The binder covers a mostly helical face of a DUF3644 domain-containing protein from Actinomycetes, where nonpolar side chains lie among charged ones and loops line the edges. Every structure and outcome described here comes from computation, and none has been confirmed by experiment.

The target sequence is MSAPYVSTKRLVDNSLAAMLAAVEVYNKPQMTYPDEVTVMLIVNAWELGLKATLRQKNRSIFYPKQRGERYRSVGLDDALGRVAANKLWPSGIDGPAVIANVKALAEYRDRAIHLYNAQGLGAVIYPFLQQNVLNYRDFMLAKFEKDLADSMTWQLLPLGATAPADAVQSMKVDKNATMVAEV

The starting binder, a 68-residue minibinder with two helices, is SESFWEALARIFRGANEDDYPDMFRKVYEVFEEFARENEDDFALLEDEARGFLIELLRAYLRRERERR

Structure prediction before any mutation:
């Protein structure tokens, strides 16, 4: 069988939809497993965004296969590796810092899949989640001129610290993980 | 048409705390519809969507066991 056709636009739209689903879960009160589901969806959004980056430059997003096998798309680590190998990381974005953040969330997801995370670890992961959403917004703006904030409703922002426009600015401030400018 | 991920976002947006037990059924129904359509994205999303559903079910069943 020939490789499935997957347009860059579809990958971008699916990536944004996955991140929006993550934000929807993140904002739900009393949802069972909100941190685990949120992290799973965030990692999937990055995988799709990285695949969109590869497809934008006509690079493969599939593993090699033998005749008769189905095509399988790459996961996070291999997508990151291919983006690096093709020099497709956006300039002006701190690649090592962004990659370290998403890999930390992927490890949290892997532990959640095996049910290793204790109750209460969600508080520890929150700064990583907030920073990741800001990093994702910057990445998608840089690569595709798509602003995640344009896709969000005013009611989807984390804990009502500010008005919707102010909450988007707060997310940008929080992306530095250090949150305090101690440099 | 609506993607798998767009359908998930809609399900989570519409759900409230009284609907959470039904959420896994709705997610599974969306997965079944996506798989049945056998569209261009099937090879892209099949393993991720299946893995996601399986891990959601495992997490839910563990939580139910702990409450009993």
């Amino acid at each position: 069988m020939s490789a499935p056709y997957v347009s860059t636009k579809r990958l971008v739209d699916n990536s944004l939809a996955a991140m929006l689903a993550a934000v929807e879960v993140y904002n739900k009160p009393q949802m069972t497993y909100p941190d685990e589901v949120t992290v799973m969806l965030i990692v999937n959004a990055w995988e799709l965004g990285l695949k969109a980056t590869l497809r934008q430059k006509n690079r493969s997003i599939f593993y090699p296969k033998q005749r008769g096998e189905r095509y399988r798309s790459v996961g996070l680590d291999d997508a990151l590796g291919r983006v690096a190998a093709n020099k497709l990381w956006p300039s002006g974005i701190d690649g090592p810092a962004v990659i370290a953040n998403v890999k930390a969330l992927a490890e949290y997801r892997d532990r959640a899949i095996h049910l290793y995370n204790a109750q209460g670890l969600g508080a520890v992961i929150y700064p990583f989640l907030q920073q990741n959403v800001l990093n994702y917004r910057d990445f998608m703006l840089a690569k595709f001129e798509k602003d995640l904030a344009d896709s969000m409703t005013w009611q989807l922002l984390p804990l009502g610290a500010t008005a919707p426009a102010d909450a988007v600015q707060s997310m940008k401030v929080d992306k530095n993980a250090t949150m305090v400018a101690e440099v | 048409s609506e993607s798998f991920w767009e359908a998930l976002a809609r399900i989570f947006r519409g759900a409230n705390e009284d609907d959470y037990p039904d959420m896994f059924r709705k997610v599974y129904e969306v997965f079944e519809e996506f798989a049945r359509e056998n569209e261009d994205d099937f090879a892209l999303l099949e393993d991720e969507a299946r893995g996601f559903l399986i891990e959601l079910l495992r997490a839910y069943l563990r939580r139910e066991r702990e409450r009993r």

From the binder's first helix, Trp5 lies against target Asn14, Ala17, Ala18, Leu41, Asn44 and Leu48, Phe12 meets Val25, Met31, Val37 and Leu41, and Arg13 forms a salt bridge with Glu24. The long second helix runs from target Arg10 to Tyr33. Each round mutates the incumbent, the best design so far, and is judged against it.

The first round changes binder Arg63 to Met, and the variant underperforms in silico. Near the end of the second helix, the arginine rests against target Thr32 and Tyr33. With methionine the binder cannot be placed reliably, so there are no new contacts to interpret. The starting design stays.

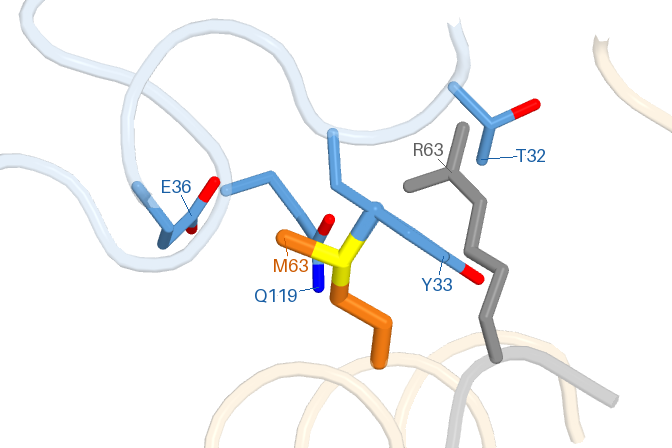
Binder Arg63 to Met beside target Thr32, Tyr33 and Glu36, with the old side chain in gray, the new one in orange and target residues in blue. Here and below, any dashes link polar atoms that lie close in one sampled model; a bond that most other predictions lack is treated as absent in the text.

Binder Leu44 to Val, midway along the second helix, makes the modelled interaction much stronger. Leucine contacts target Leu11, Leu48, Lys51 and Ile61, whereas valine keeps Ile61 and turns to Val6, Phe62 and Ser73. Binder Glu48 gains a hydrogen bond to target Asn44, although Trp5 loses Leu41. The shorter side chain may let the helix settle better against these nonpolar loop residues. This variant becomes the incumbent.

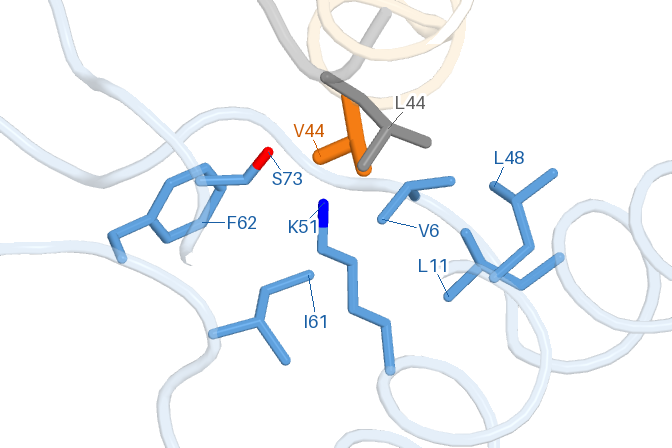
Binder Leu44 to Val among target Val6, Leu11, Leu48, Lys51, Ile61 and Phe62.

On this new background, binder Arg63 to Met is computed to be strongly unfavorable. Here the arginine touches target Tyr33 and forms a salt bridge with Glu36. Methionine preserves the tyrosine contact but has no charge to offer the glutamate, which may account for part of the cost. Arg63 is retained.

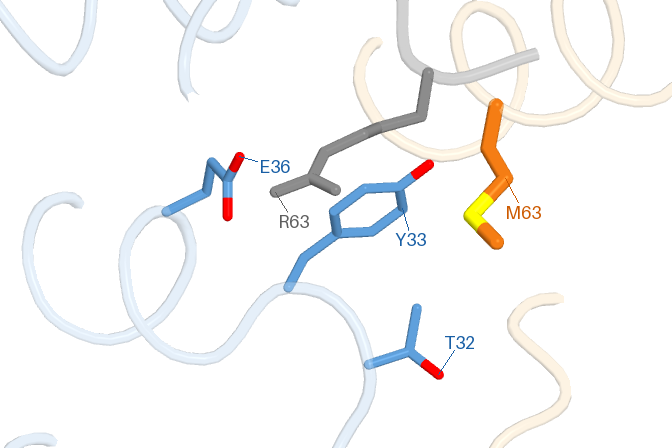
Binder Arg63 to Met near target Thr32, Tyr33 and Glu36.

With binder Glu55 to Trp, in the second helix, the design is far less likely to bind, by the model. The glutamate lies against target Met40 and Arg109, close to the like-charged Asp110. Tryptophan keeps Met40, adds Tyr33 and Val37, and hydrogen-bonds to Glu36, but leaves Arg109. Farther away, binder Glu48 and Asp47 lose hydrogen bonds to target Asn44 and Ser73, suggesting that the large ring shifts the helix. The mutation is discarded.

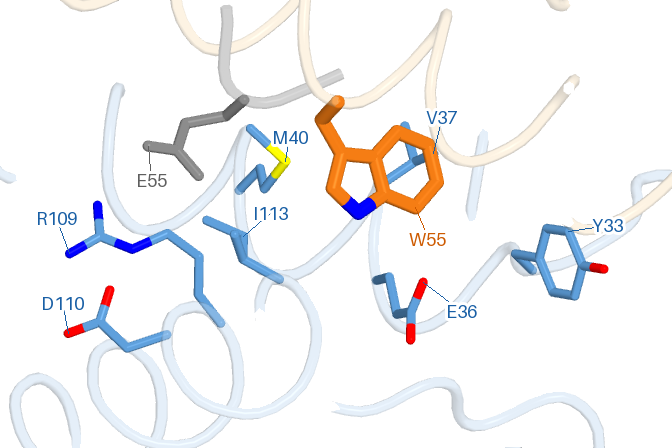
Binder Glu55 to Trp with target Tyr33, Glu36, Val37, Met40 and Arg109.

Changing binder Arg63 to Ile gives a design expected to be a much weaker binder. The Tyr33 contact and the salt bridge on the target both disappear, leaving only a glancing approach to Glu36. A short, uncharged branch seems a poor substitute for arginine's reach, and the incumbent stands.

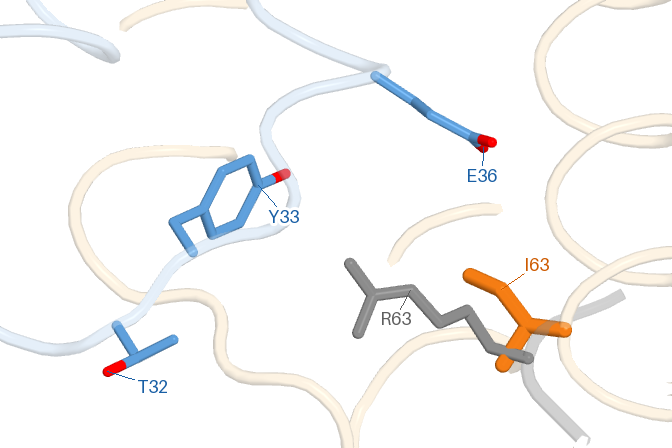
Binder Arg63 to Ile beside target Thr32, Tyr33 and Glu36.

The next round takes binder Val44 to Ala, which underperforms badly in silico. Valine's contacts with target Val6, Ile61, Phe62 and Ser73 give way to an uncertain placement of the whole binder. If leucine is too large for this site, a lone methyl group is plausibly too small. Valine remains.

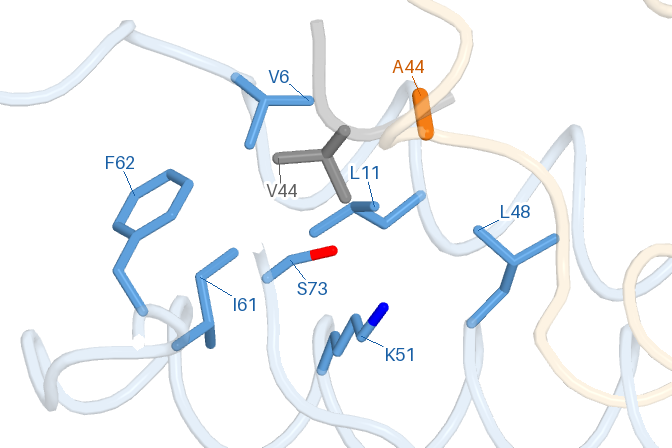
Binder Val44 to Ala, laid onto the earlier design's pose, near target Val6, Ile61, Phe62 and Ser73.

Binder Asp18 to His and Arg58 to Ala are introduced together, and the pair is computed to be favorable. Neither original residue has a persistent target contact. His18, in the loop between the helices, now hydrogen-bonds through its backbone to target Thr32, while Ala58 in the second helix meets Ile113. Binder Glu55 also reaches Ile113 and forms a salt bridge with Arg109, though the contacts of Val44 and Asp47 with target Ser73 lapse. Removing the long arginine may let the helix approach more closely, but the two effects cannot be separated. Both mutations are carried forward.

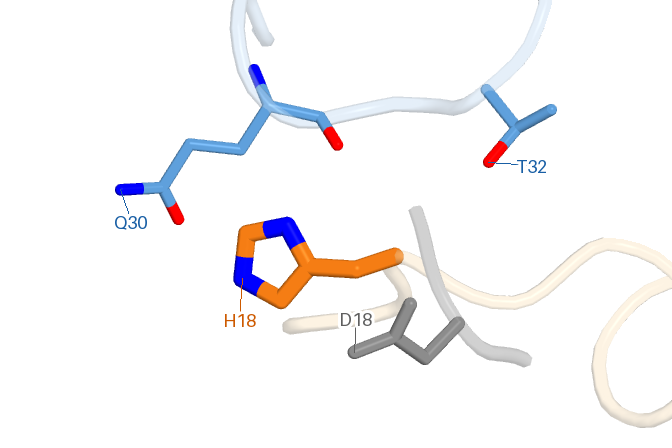
Binder Asp18 to His near target Gln30 and Thr32.

When binder Glu55 to Trp is applied to this incumbent, the modelled interaction gets much weaker. The ring keeps target Met40 and Ile113 and adds Glu36, Val37 and Ala112, but the salt bridge to Arg109 is gone, as is the one between binder Arg62 and target Glu36. On both backgrounds, added nonpolar contact appears not to compensate for removing an acid beside Arg109. Glu55 is kept.

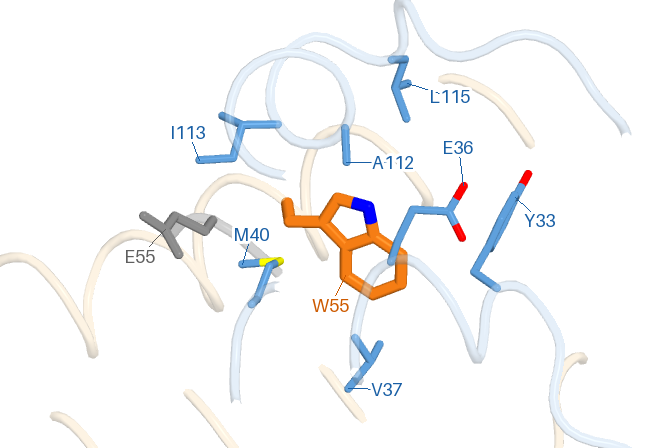
Binder Glu55 to Trp among target Glu36, Val37, Met40, Ala112 and Ile113.

Binder Leu45 to Phe with Glu66 to Ala, both in the second helix, yields a variant expected to be a far weaker binder. Phenylalanine extends leucine's contacts with target Arg10 and Asn14 to Val6, Leu11 and Leu48, while position 66 has no lasting contact before or after. Elsewhere, binder His18 and Tyr20 lose target Thr32 and Tyr33. The ring may tilt the binder, but neither mutation is tested alone, and neither is adopted.

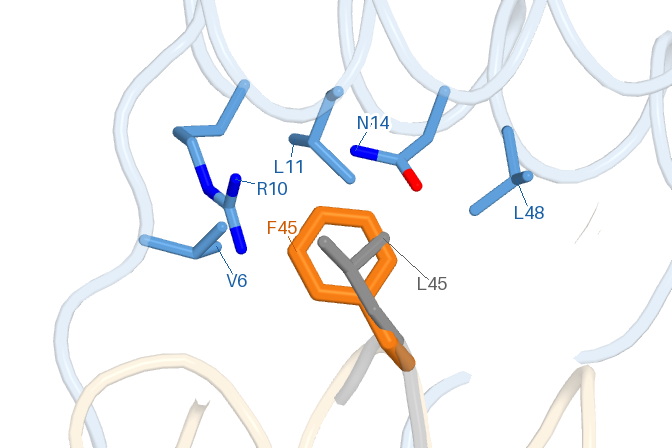
Binder Leu45 to Phe with target Val6, Arg10, Leu11, Asn14 and Leu48.

Binder Ala59 to Leu, late in the second helix, outperforms the incumbent in silico. Alanine only grazes target Met40 and Ala112, whereas leucine sits against Tyr33, Glu36 and Met40, probably filling vacant space. Binder Phe52 gains target Val37, and binder Arg62 gains Tyr33. The His18 hydrogen bond is lost, so the advantage does not depend on it. Leu59 joins the incumbent.

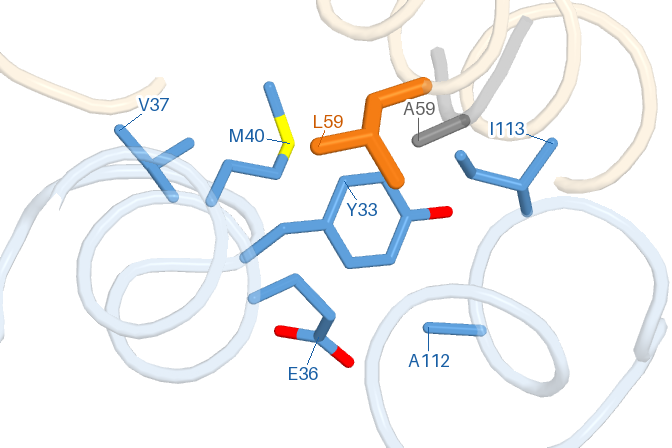
Binder Ala59 to Leu near target Tyr33, Glu36, Met40 and Ala112.

Combining binder Leu56 to Ile with Arg63 to Thr makes the design less likely to bind, by the model. At position 56, in the second helix, marginal contact with target Val37 and Met40 becomes firmer contact with Met40. Threonine still touches target Tyr33 but loses Thr32 and the backbone hydrogen bond to Tyr33. The result fits the other replacements of Arg63, although Ile56 may contribute. Both are set aside.

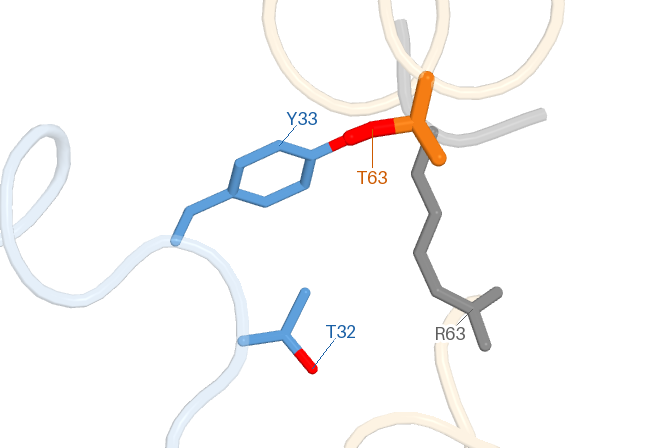
Binder Arg63 to Thr beside target Thr32 and Tyr33.

Binder Phe52 to Trp is computed to be highly unfavorable. From the middle of the second helix, phenylalanine covers the nonpolar patch of target Val37, Met40 and Leu41. Tryptophan yields no dependable arrangement of the complex, perhaps because its larger ring does not fit. Phe52 stays.

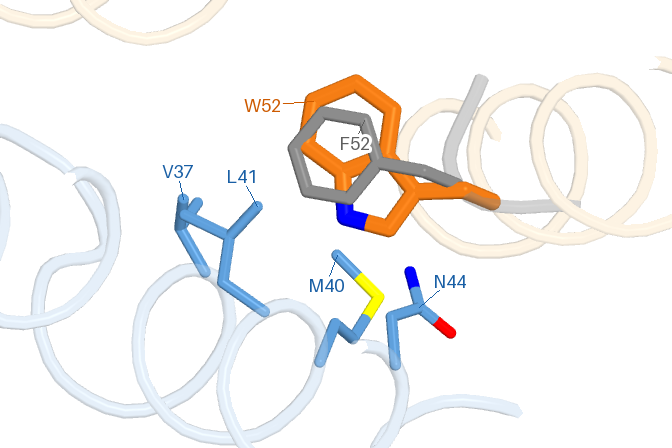
Binder Phe52 to Trp at target Val37, Met40 and Leu41.

After binder Glu48 to Tyr, one turn earlier, the modelled interaction becomes far weaker. Despite the nearby negative charge of target Glu47, the glutamate forms a salt bridge with Lys51, hydrogen-bonds to Asn44 and touches Leu48. The tyrosine variant has no well-defined position on the target. A bulky neutral ring presumably cannot replace that polar network, and the mutation is dropped.

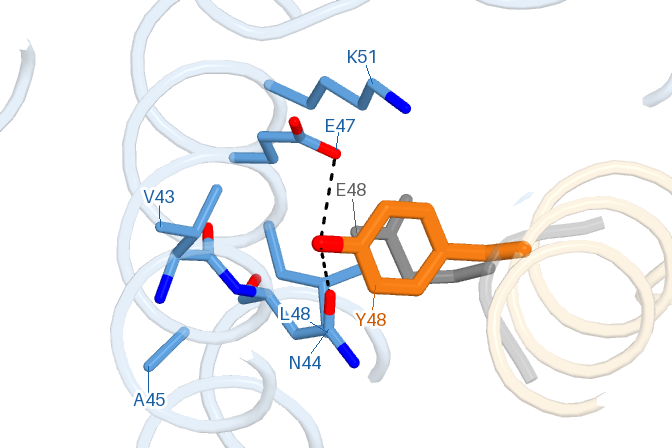
Binder Glu48 to Tyr among target Asn44, Glu47, Leu48 and Lys51.

Binder Leu56 to Met performs about as well as the incumbent in silico. Leucine just brushes target Val37 and Met40, and methionine rests on Met40 without evident benefit. The position seems peripheral, and leucine is retained.

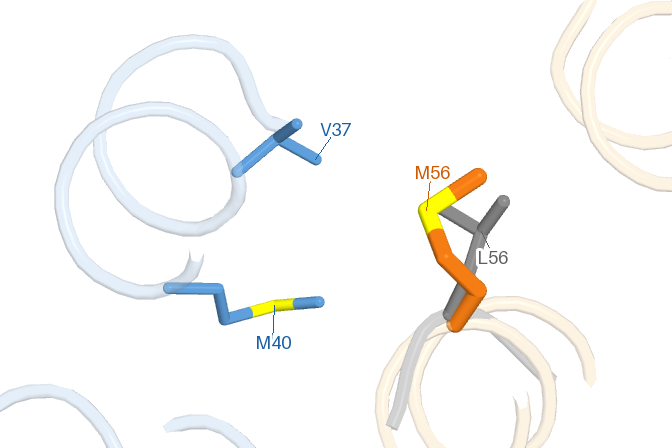
Binder Leu56 to Met near target Val37 and Met40.

Reversing a charge with binder Glu48 to Arg leaves the design much less likely to bind, by the model. Arginine could in principle pair with target Glu47, but the binder again cannot be located with confidence. Together with the tyrosine result, this suggests that pairing with target Lys51 and Asn44 matters more than relieving repulsion from Glu47. The incumbent is unchanged.

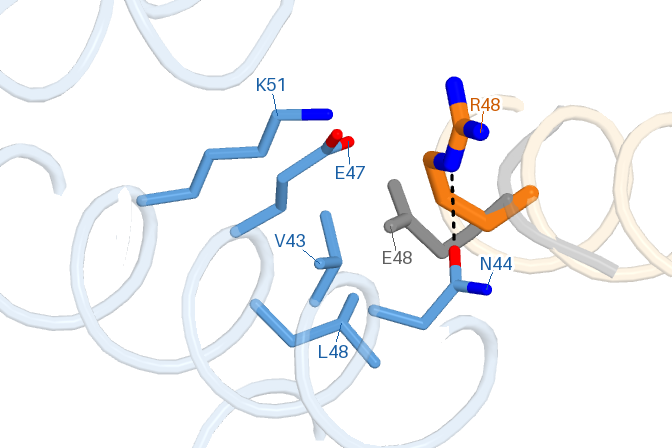
Binder Glu48 to Arg with target Asn44, Glu47, Leu48 and Lys51.

Binder Leu59 to Lys falls far short of the incumbent in silico. Lysine still touches target Glu36 and Met40, but loses Tyr33 and forms no salt bridge. Binder Trp5, Met23 and Phe52 also lose nonpolar contacts, while Asp47 gains hydrogen bonds to target Ser73. The site appears to prefer nonpolar bulk to charge, even beside an acid, so Leu59 remains.

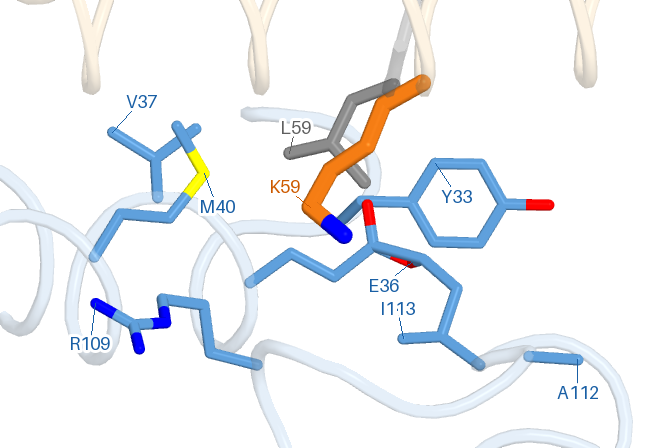
Binder Leu59 to Lys near target Tyr33, Glu36 and Met40.

The best design overall carries Asp18 to His, Leu44 to Val, Arg58 to Ala and Ala59 to Leu. Its interface is predicted with confidence, and it is expected to be a much stronger binder than the starting design.

Its sequence is SESFWEALARIFRGANEHDYPDMFRKVYEVFEEFARENEDDFAVLEDEARGFLIELLALYLRRERERR

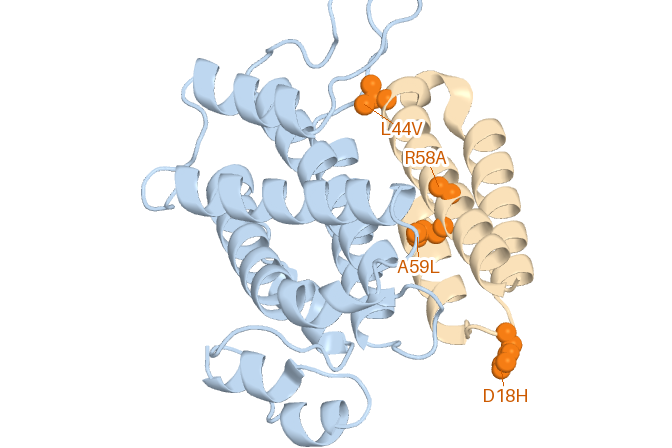
The whole final complex, with the target in pale blue, the binder in pale orange and the side chains that differ from the start as orange spheres.

For this target, the predictions favor nonpolar side chains of closely matched size along the second helix: valine at binder position 44 against target Val6, Ile61 and Phe62, phenylalanine at 52 over Val37, Met40 and Leu41, and leucine at 59 beside Tyr33 and Met40. They favor acids at binder positions 48 and 55, facing target Lys51 and Arg109, and arginine at 63 beside Thr32 and Tyr33. His18 and Ala58 are supported only as a pair, while position 56 tolerates leucine or methionine. Binder Trp5, Phe12 and Arg13 hold the first helix against the target in the models, but are never varied. The changes the predictions warn against are alanine or leucine at 44, tryptophan at 52 or 55, lysine at 59, and replacement of Glu48 or Arg63. A side chain that touches more of this surface is not necessarily a better one, particularly when it displaces a charge pair.